Engineer: A strand at a protein's surface poses two chemical problems for a partner: satisfying exposed backbone groups and fitting around the side chains beside them. Our site lies mostly on strands of a bacterial DUF2914 domain-containing protein.

The target sequence is: MIILTGEQMFTIIGSMAIEIDEPIKVGAVFSRGEVRPVWFSWKGRQVKIKETAFTWKSREGRAVILHFSVTDGQGLYEVCYNKESLGWRITKSEEQ

The starting minibinder, of 76 residues, is: MYVELTVDEYRVIVALAPGADPSDPDNYRHRIERNGVVLVDWKPIRVDLTDDPDDVEPLFRAGMEALEAAIAAENQ

A model of the two together, with the target as the first chain:
């Protein structure tokens, strides 16, 4: 079994993944200091998250950014949460 | 545990009241902010729970309905 990063997973599954940087509407669960997105809305389309395949953190200045590679069972997406601004953005989508 | 909806400039939080029984639909409170300005400050909200105690969808539904009401109130 091969263990893949979120970027490698996008490359293997969909050669048509596109890079974006757009704000999104998100519903998320906050528990014990952890954040788990459950759904988001992008381009008028509601995406219910079936699985978070991979998560990781980055920093932009002092802001901690949480990244989530997620699927609704049909598409693969990367969304991120800025712990300073409390905003959500979509950064990758598999193009169909 | 609580849920948070980020919808445009709004932030909506639905949370169980401290120490309360999560299976009671009347034990939840909500808060709504627009651009950081408080519109609703931890007021009661009824959550129409399902038979699945791990199902968070009712909390999101209650939060979205409260947001729609708050937006309507602003626009009178």
């Amino acid at each position: 079994m091969i263990i893949l990063t979120g970027e490698q997973m996008f490359t293997i599954i969909g050669s048509m993944a596109i890079e974006i940087d757009e704000p999104i509407k998100v519903g998320a669960v906050f528990s014990r200091g952890e954040v788990r997105p459950v759904w988001f809305s992008w381009k008028g389309r509601q995406v219910k998250i079936k699985e978070t395949a991979f998560t990781w953190k980055s920093r932009e200045g002092r802001a901690v950014i949480l990244h989530f590679s997620v699927t609704d069972g049909q598409g693969l997406y990367e969304v991120c949460y800025n712990k300073e601004s409390l905003g959500w953005r979509i950064t990758k989508s598999e193009e169909q | 545990m609580y849920v948070e909806l980020t919808v445009d400039e709004y932030r909506v939080i639905v949370a169980l009241a401290p120490g309360a029984d999560p299976s009671d639909p009347d034990n939840y409170r909500h808060r709504i902010e627009r651009n950081g300005v408080v519109l609703v400050d931890w007021k009661p909200i009824r959550v129409d729970l399902t038979d699945d105690p791990d199902d968070v969808e009712p909390l999101f539904r209650a939060g979205m309905e409260a947001l729609e009401a708050a937006i309507a109130a602003e626009n009178q």

Analyst: All structures and binding outcomes here are computed predictions, not measurements. The binder's first strand pairs with the target, its Tyr2, Glu4 and Thr6 making backbone hydrogen bonds to target Phe30, Ala28 and Val26, respectively. Its helix lies alongside.

Engineer: The first trial changes binder tyrosine 2 to methionine and phenylalanine 60 to valine. Tyr2 rests against target Phe30, while Phe60, on the helix, covers target Gly27, Ala28, Val38 and Trp39. Do these replacements strengthen binding?

Analyst: No, predicted binding weakens greatly, and no reliable bound arrangement emerges. Losing aromatic surface is a plausible cause, but either replacement could be responsible.

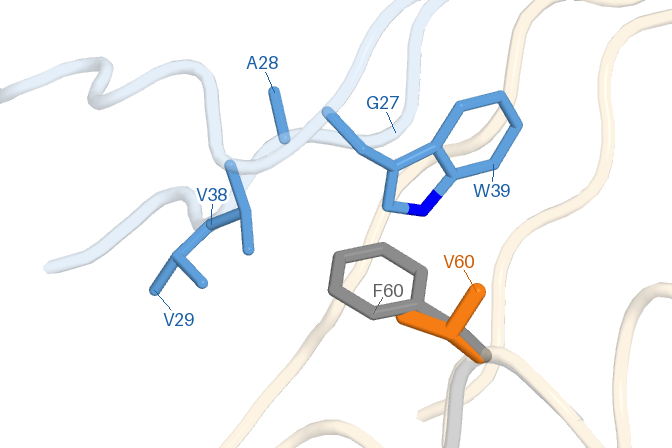
Phenylalanine 60 to valine, overlaid on the earlier pose near target Val38 and Trp39, with the old side chain gray, the new orange and target residues blue. Dashes in these pictures mark polar contacts in a single prediction; the text follows the consensus of the predictions, so the two can differ.

Engineer: Next, glutamate 4 goes to aspartate and methionine 64 to phenylalanine. Glu4 leans on target Phe30, and the helix's Met64 grazes target Trp39. Which direction does binding move?

Analyst: Sharply downward in the prediction, leaving the binder's placement uncertain. Aspartate generally suits strands poorly, and a rigid ring might crowd the helix face, but their effects are not separated.

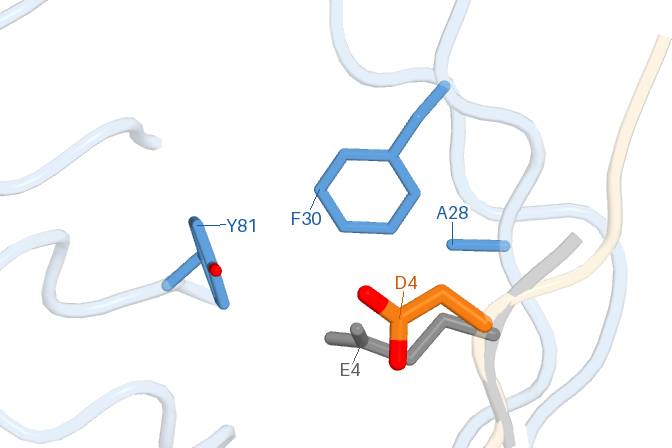
Glutamate 4 to aspartate, overlaid on the earlier pose near target Ala28, Phe30 and Tyr81.

Engineer: Take leucine 5 to phenylalanine and glutamate 57 to glycine. Leu5, in the first strand, meets target Trp39, while the helix's Glu57 has no stable target contact. Keep or toss?

Analyst: Toss; predicted binding is far worse, with no dependable docking. The ring may be too bulky, or glycine may loosen the helix.

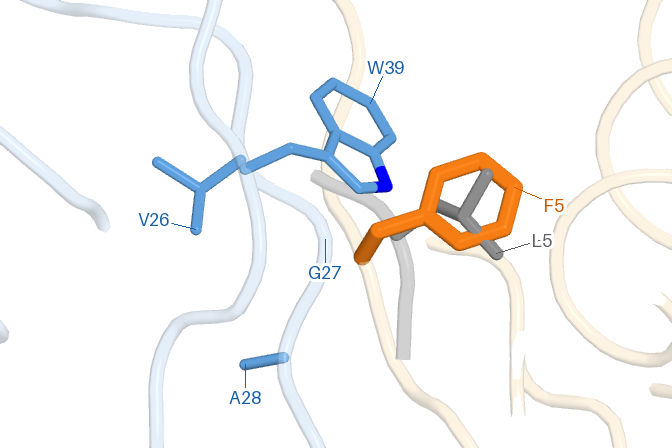
Leucine 5 to phenylalanine, overlaid on the earlier pose near target Gly27 and Trp39.

Engineer: Now aspartate 8 to asparagine and methionine 64 to lysine. Asp8, in a loop, brushes target Lys25, as Met64 does target Trp39. Characterise the outcome.

Analyst: Severely impaired binding is predicted. Asn8 still brushes target Lys25, but Lys64 makes no lasting contact, and binder Phe60 loses target Trp39. Both replacements make the binder more positive, which may be unwelcome near a target lysine.

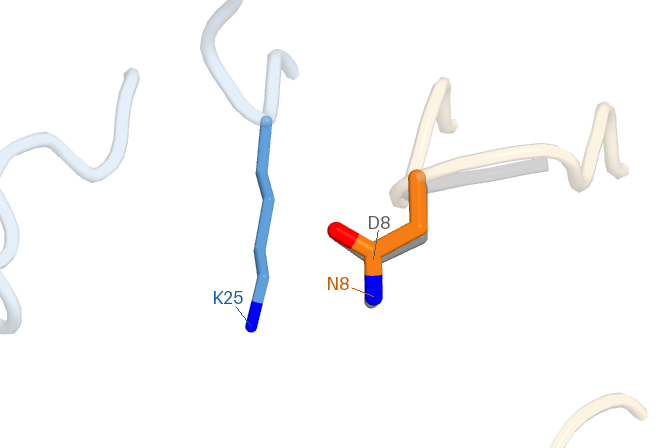
Aspartate 8 to asparagine, beside target Lys25.

Engineer: Evaluate glutamate 4 to alanine with leucine 5 to aspartate. The old side chains touch target Phe30 and Trp39, respectively.

Analyst: Predicted affinity decreases steeply, and no convincing complex forms. Burying a carboxylate against tryptophan would probably be costly, though this pairing cannot assign the blame.

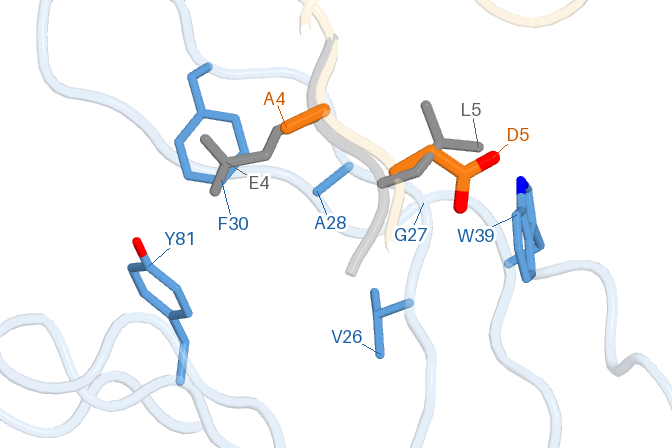
Glutamate 4 to alanine and leucine 5 to aspartate, near target Phe30 and Trp39.

Engineer: Consider glutamate 4 to serine, beside target Phe30, and phenylalanine 60 to valine, over the patch around target Gly27. Is this better, worse or the same as the running best?

Analyst: Much worse, by prediction, with no settled binding geometry. Glycine has no side chain, so it may leave a hollow that phenylalanine fills and valine cannot reach. Serine could also contribute.

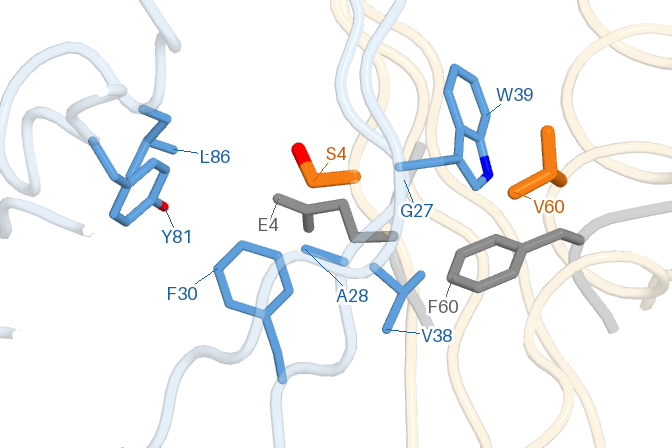
Phenylalanine 60 to valine and glutamate 4 to serine, near target Gly27, Phe30 and Trp39.

Engineer: This trial combines valine 3 to proline, valine 7 to phenylalanine, glutamate 57 to tyrosine and phenylalanine 60 to leucine. In the first strand, Val3 skims target Ala28 and Val29, and Val7 meets target Lys25. Glu57 has no regular target partner, and Phe60 covers its patch. Does binding strengthen?

Analyst: No, modelled binding weakens drastically, and the binder cannot be placed with confidence. Proline lacks an amide hydrogen and distorts strands, making it one suspect among several.

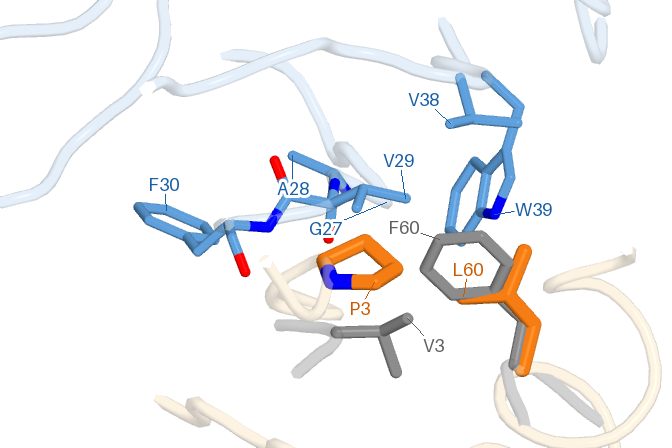
Phenylalanine 60 to leucine and valine 3 to proline, overlaid on the earlier pose near target Ala28, Val29 and Trp39.

Engineer: Next come glutamate 4 to alanine and alanine 70 to valine. Glu4 bonds to target Ala28 and touches target Phe30, while the helix's Ala70 has no stable target contact. Which way does binding move?

Analyst: Upward, in the prediction, so both replacements enter the running best. Ala4 keeps the backbone bond and the ring contact, and Val70 stays off the interface. A methyl group may suit target Phe30 better than a charged chain, although valine could help indirectly. This also points to aspartate 5 as the likelier problem in the earlier alanine pairing.

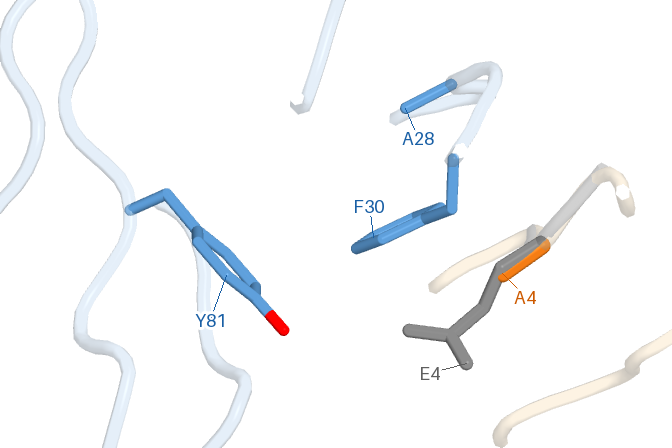
Glutamate 4 to alanine, near target Ala28, Phe30 and Tyr81.

Engineer: Now leucine 5 to isoleucine, valine 37 to arginine, methionine 64 to glutamate and alanine 73 to arginine. In the running best, Leu5 and Met64 both lie against target Trp39. Val37, in the fourth strand, and Ala73, in the helix, lack consistent target contacts. Keep or toss?

Analyst: Keep; predicted binding improves, and all four carry forward. Ile5 touches target Lys25 as well as Trp39, and Glu64 lies against that lysine and forms a salt bridge with it. Charge pairing and broader packing are reasonable explanations, though no replacement is isolated.

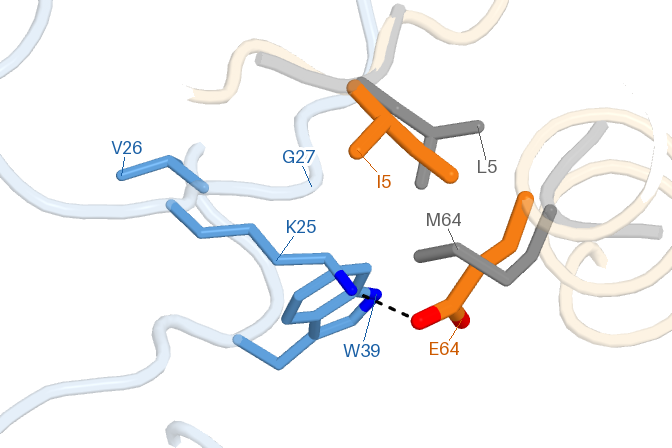
Leucine 5 to isoleucine and methionine 64 to glutamate, near target Lys25 and Trp39.

Engineer: Characterise isoleucine 5 to leucine with phenylalanine 60 to glutamine. Ile5 spans target Lys25 and Trp39, and Phe60 covers the patch around target Gly27.

Analyst: Heavily impaired binding is predicted, without a trustworthy bound structure. Leucine is compatible with docking in earlier designs, so suspicion falls on placing a polar amide over a nonpolar patch.

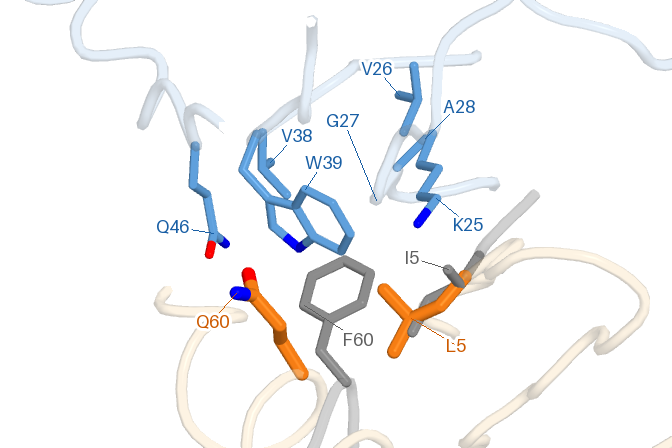
Phenylalanine 60 to glutamine and isoleucine 5 to leucine, near target Lys25, Gly27 and Trp39.

Engineer: Take methionine 1 to serine, tyrosine 2 to isoleucine, threonine 6 to tryptophan and glutamate 64 to valine. The terminal Met1 touches target Val29 and Ser31, and the others meet target Phe30, Trp88 and Lys25, respectively. Evaluate the effect on affinity.

Analyst: Expected affinity drops greatly, and the docking becomes uncertain. Valine cannot form the salt bridge, and tryptophan may crowd the strand pairing, but the individual costs are unknown.

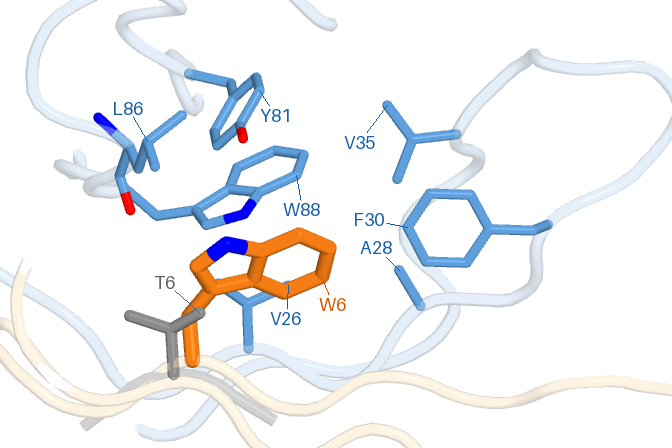
Threonine 6 to tryptophan, near target Val26, Leu86 and Trp88.

Engineer: What about isoleucine 5 to valine with arginine 11 to lysine? Ile5 contacts target Lys25 and Trp39, while Arg11, in the second strand, rests on target Leu86. Better, worse or the same?

Analyst: Far worse, as modelled. Val5 retains both partners and binder Glu64 gains contact with target Trp39, but Lys11 only grazes target Leu86. Both new side chains are smaller, so thinner packing may explain the loss.

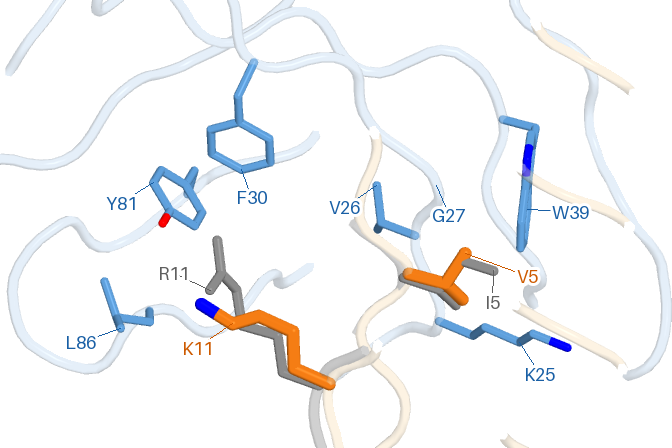
Isoleucine 5 to valine and arginine 11 to lysine, near target Lys25, Trp39 and Leu86.

Engineer: Next, methionine 1 goes to arginine and alanine 4 to glycine. Met1 lies against target Val29 and Ser31, and Ala4 against target Phe30. Is binding stronger than in the running best?

Analyst: No, it is predicted to be much weaker. Arg1 keeps both contacts. Gly4 keeps its backbone bond to target Ala28 but loses target Phe30. The missing methyl and a more flexible strand are plausible causes, though the added charge may matter too.

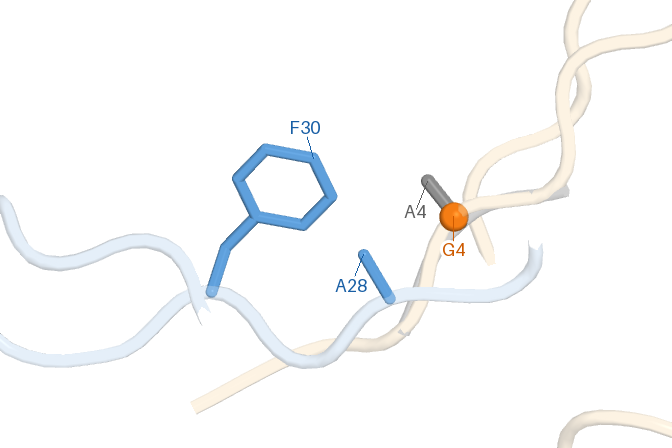
Alanine 4 to glycine, near target Ala28 and Phe30.

Engineer: Consider valine 3 to tyrosine and valine 7 to isoleucine. Val3 lightly touches target Ala28 and Val29, and Val7 leans on target Lys25. Which direction does binding take?

Analyst: Steeply downward, by prediction. Tyr3 settles against target Val29 and Ile7 keeps target Lys25, but the binder's helical Val56 loses target Val29, and its Arg11 loses target Leu86. The larger side chains may make room by displacing other contacts.

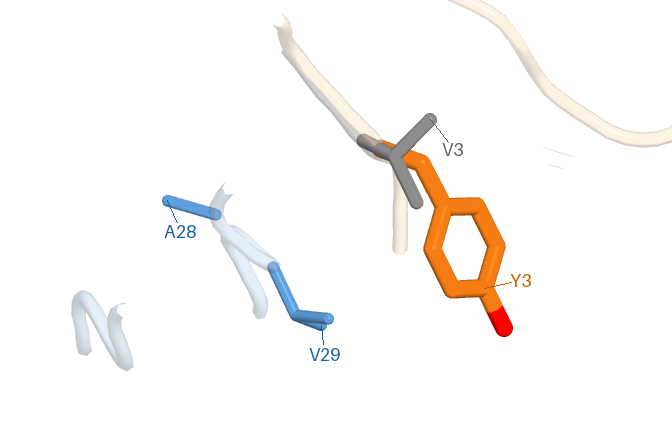
Valine 3 to tyrosine, near target Ala28 and Val29.

Engineer: Now histidine 30 to tyrosine, in the binder's third strand, and alanine 66 to proline, in its helix. Neither old residue consistently touches the target. Keep or toss?

Analyst: Keep; computed binding improves, and both join the running best. Neither new residue engages the target, and binder Arg11 loses target Leu86, so the contacts do not explain the gain. Proline usually strains a helix, which makes this a poor result to generalise.

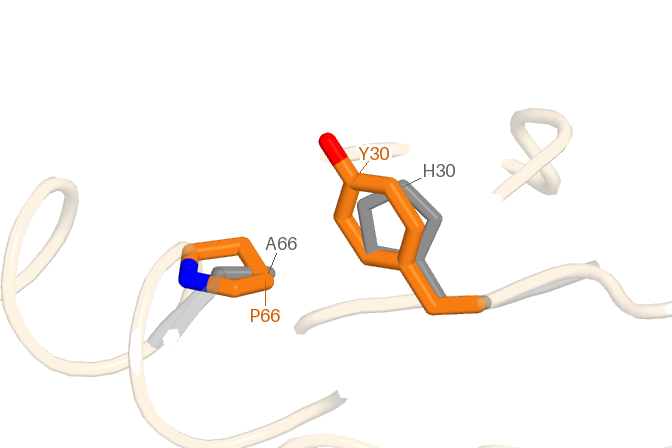
Binder histidine 30 to tyrosine and alanine 66 to proline, with no target residue near enough to draw.

Engineer: Characterise tyrosine 2 to isoleucine with aspartate 8 to tyrosine. Tyr2 both bonds to and lies against target Phe30, while Asp8 now has no persistent target contact.

Analyst: Greatly impaired binding is predicted. Ile2 preserves the backbone bond but loses the packing, and Tyr8 finds no steady partner. This suggests that the ring at position 2 adds something beyond strand pairing, though an effect from the loop remains possible.

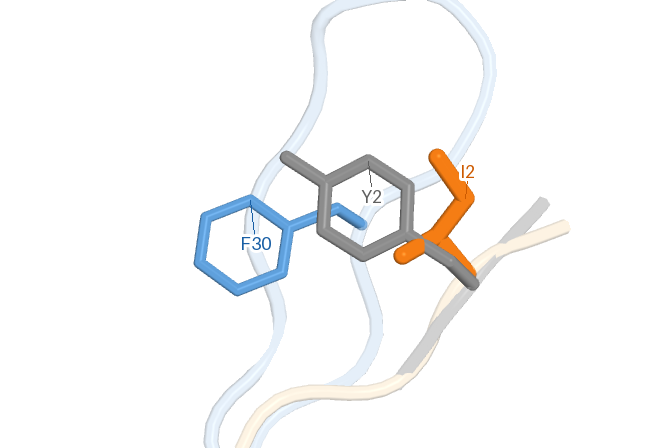
Tyrosine 2 to isoleucine, beside target Phe30.

Engineer: Evaluate methionine 1 to leucine with phenylalanine 60 to methionine. Met1 touches target Val29 and Ser31, and Phe60 covers target Gly27, Ala28, Val38 and Trp39.

Analyst: Predicted affinity decreases, though less severely than in the other losses. Both new residues retain those partners, but binder Glu64 loses its salt bridge to target Lys25. Flexible methionine may cover the patch less snugly than a flat ring, although leucine's share is unknown.

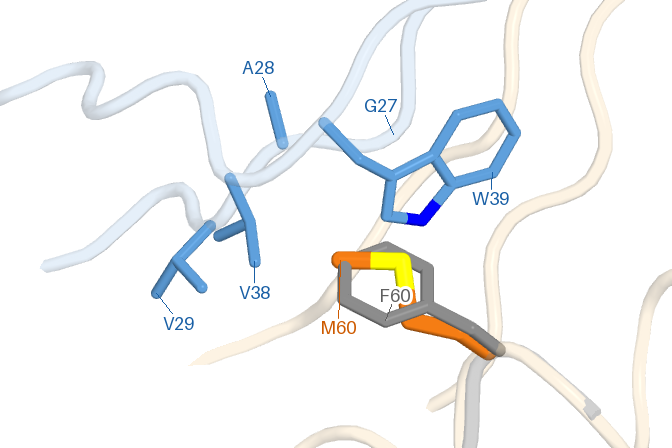
Phenylalanine 60 to methionine, near target Gly27, Ala28, Val38 and Trp39.

Engineer: Which design is best overall?

Analyst: The one carrying Ala4, Ile5, Tyr30, Arg37, Glu64, Pro66, Val70 and Arg73. It has a confidently modelled interface and is predicted to bind far better than the start.

Its sequence is: MYVAITVDEYRVIVALAPGADPSDPDNYRYRIERNGRVLVDWKPIRVDLTDDPDDVEPLFRAGEEPLEAVIARENQ

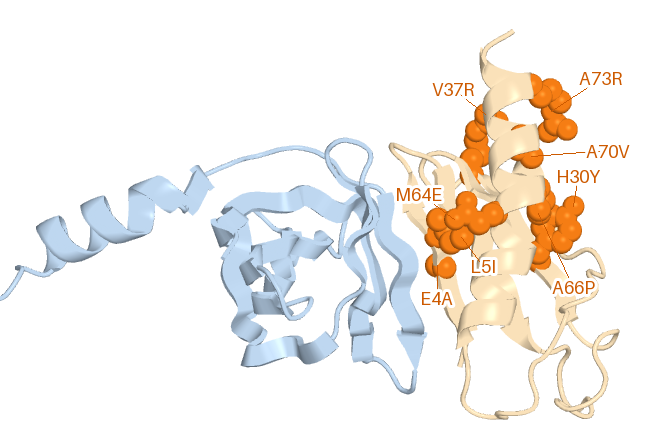
The final complex, with the target pale blue, the binder pale orange and side chains that differ from the start as orange spheres.

Engineer: What does this target want from a binder?

Analyst: The predictions favor a strand whose positions 2, 4 and 6 make backbone bonds to target Phe30, Ala28 and Val26, surrounded by closely fitted side chains. On the binder, that means aromatic Tyr2 and small Ala4 against target Phe30, Ile5 spanning target Lys25 and Trp39, and compact Thr6 against target Trp88. Binder Met1 and Val56 cover target Val29, and binder Val7 meets target Lys25. From the helix, they favor a phenylalanine ring at 60 over the patch around target Gly27, and an acidic residue at 64 facing target Lys25.

They disfavor designs with glycine, proline, aspartate or added bulky rings in the pairing strand, smaller or polar residues at 5 or 60, no ring at 2, or more positive charge near target Lys25. Because every trial combines replacements, each preference is an inference.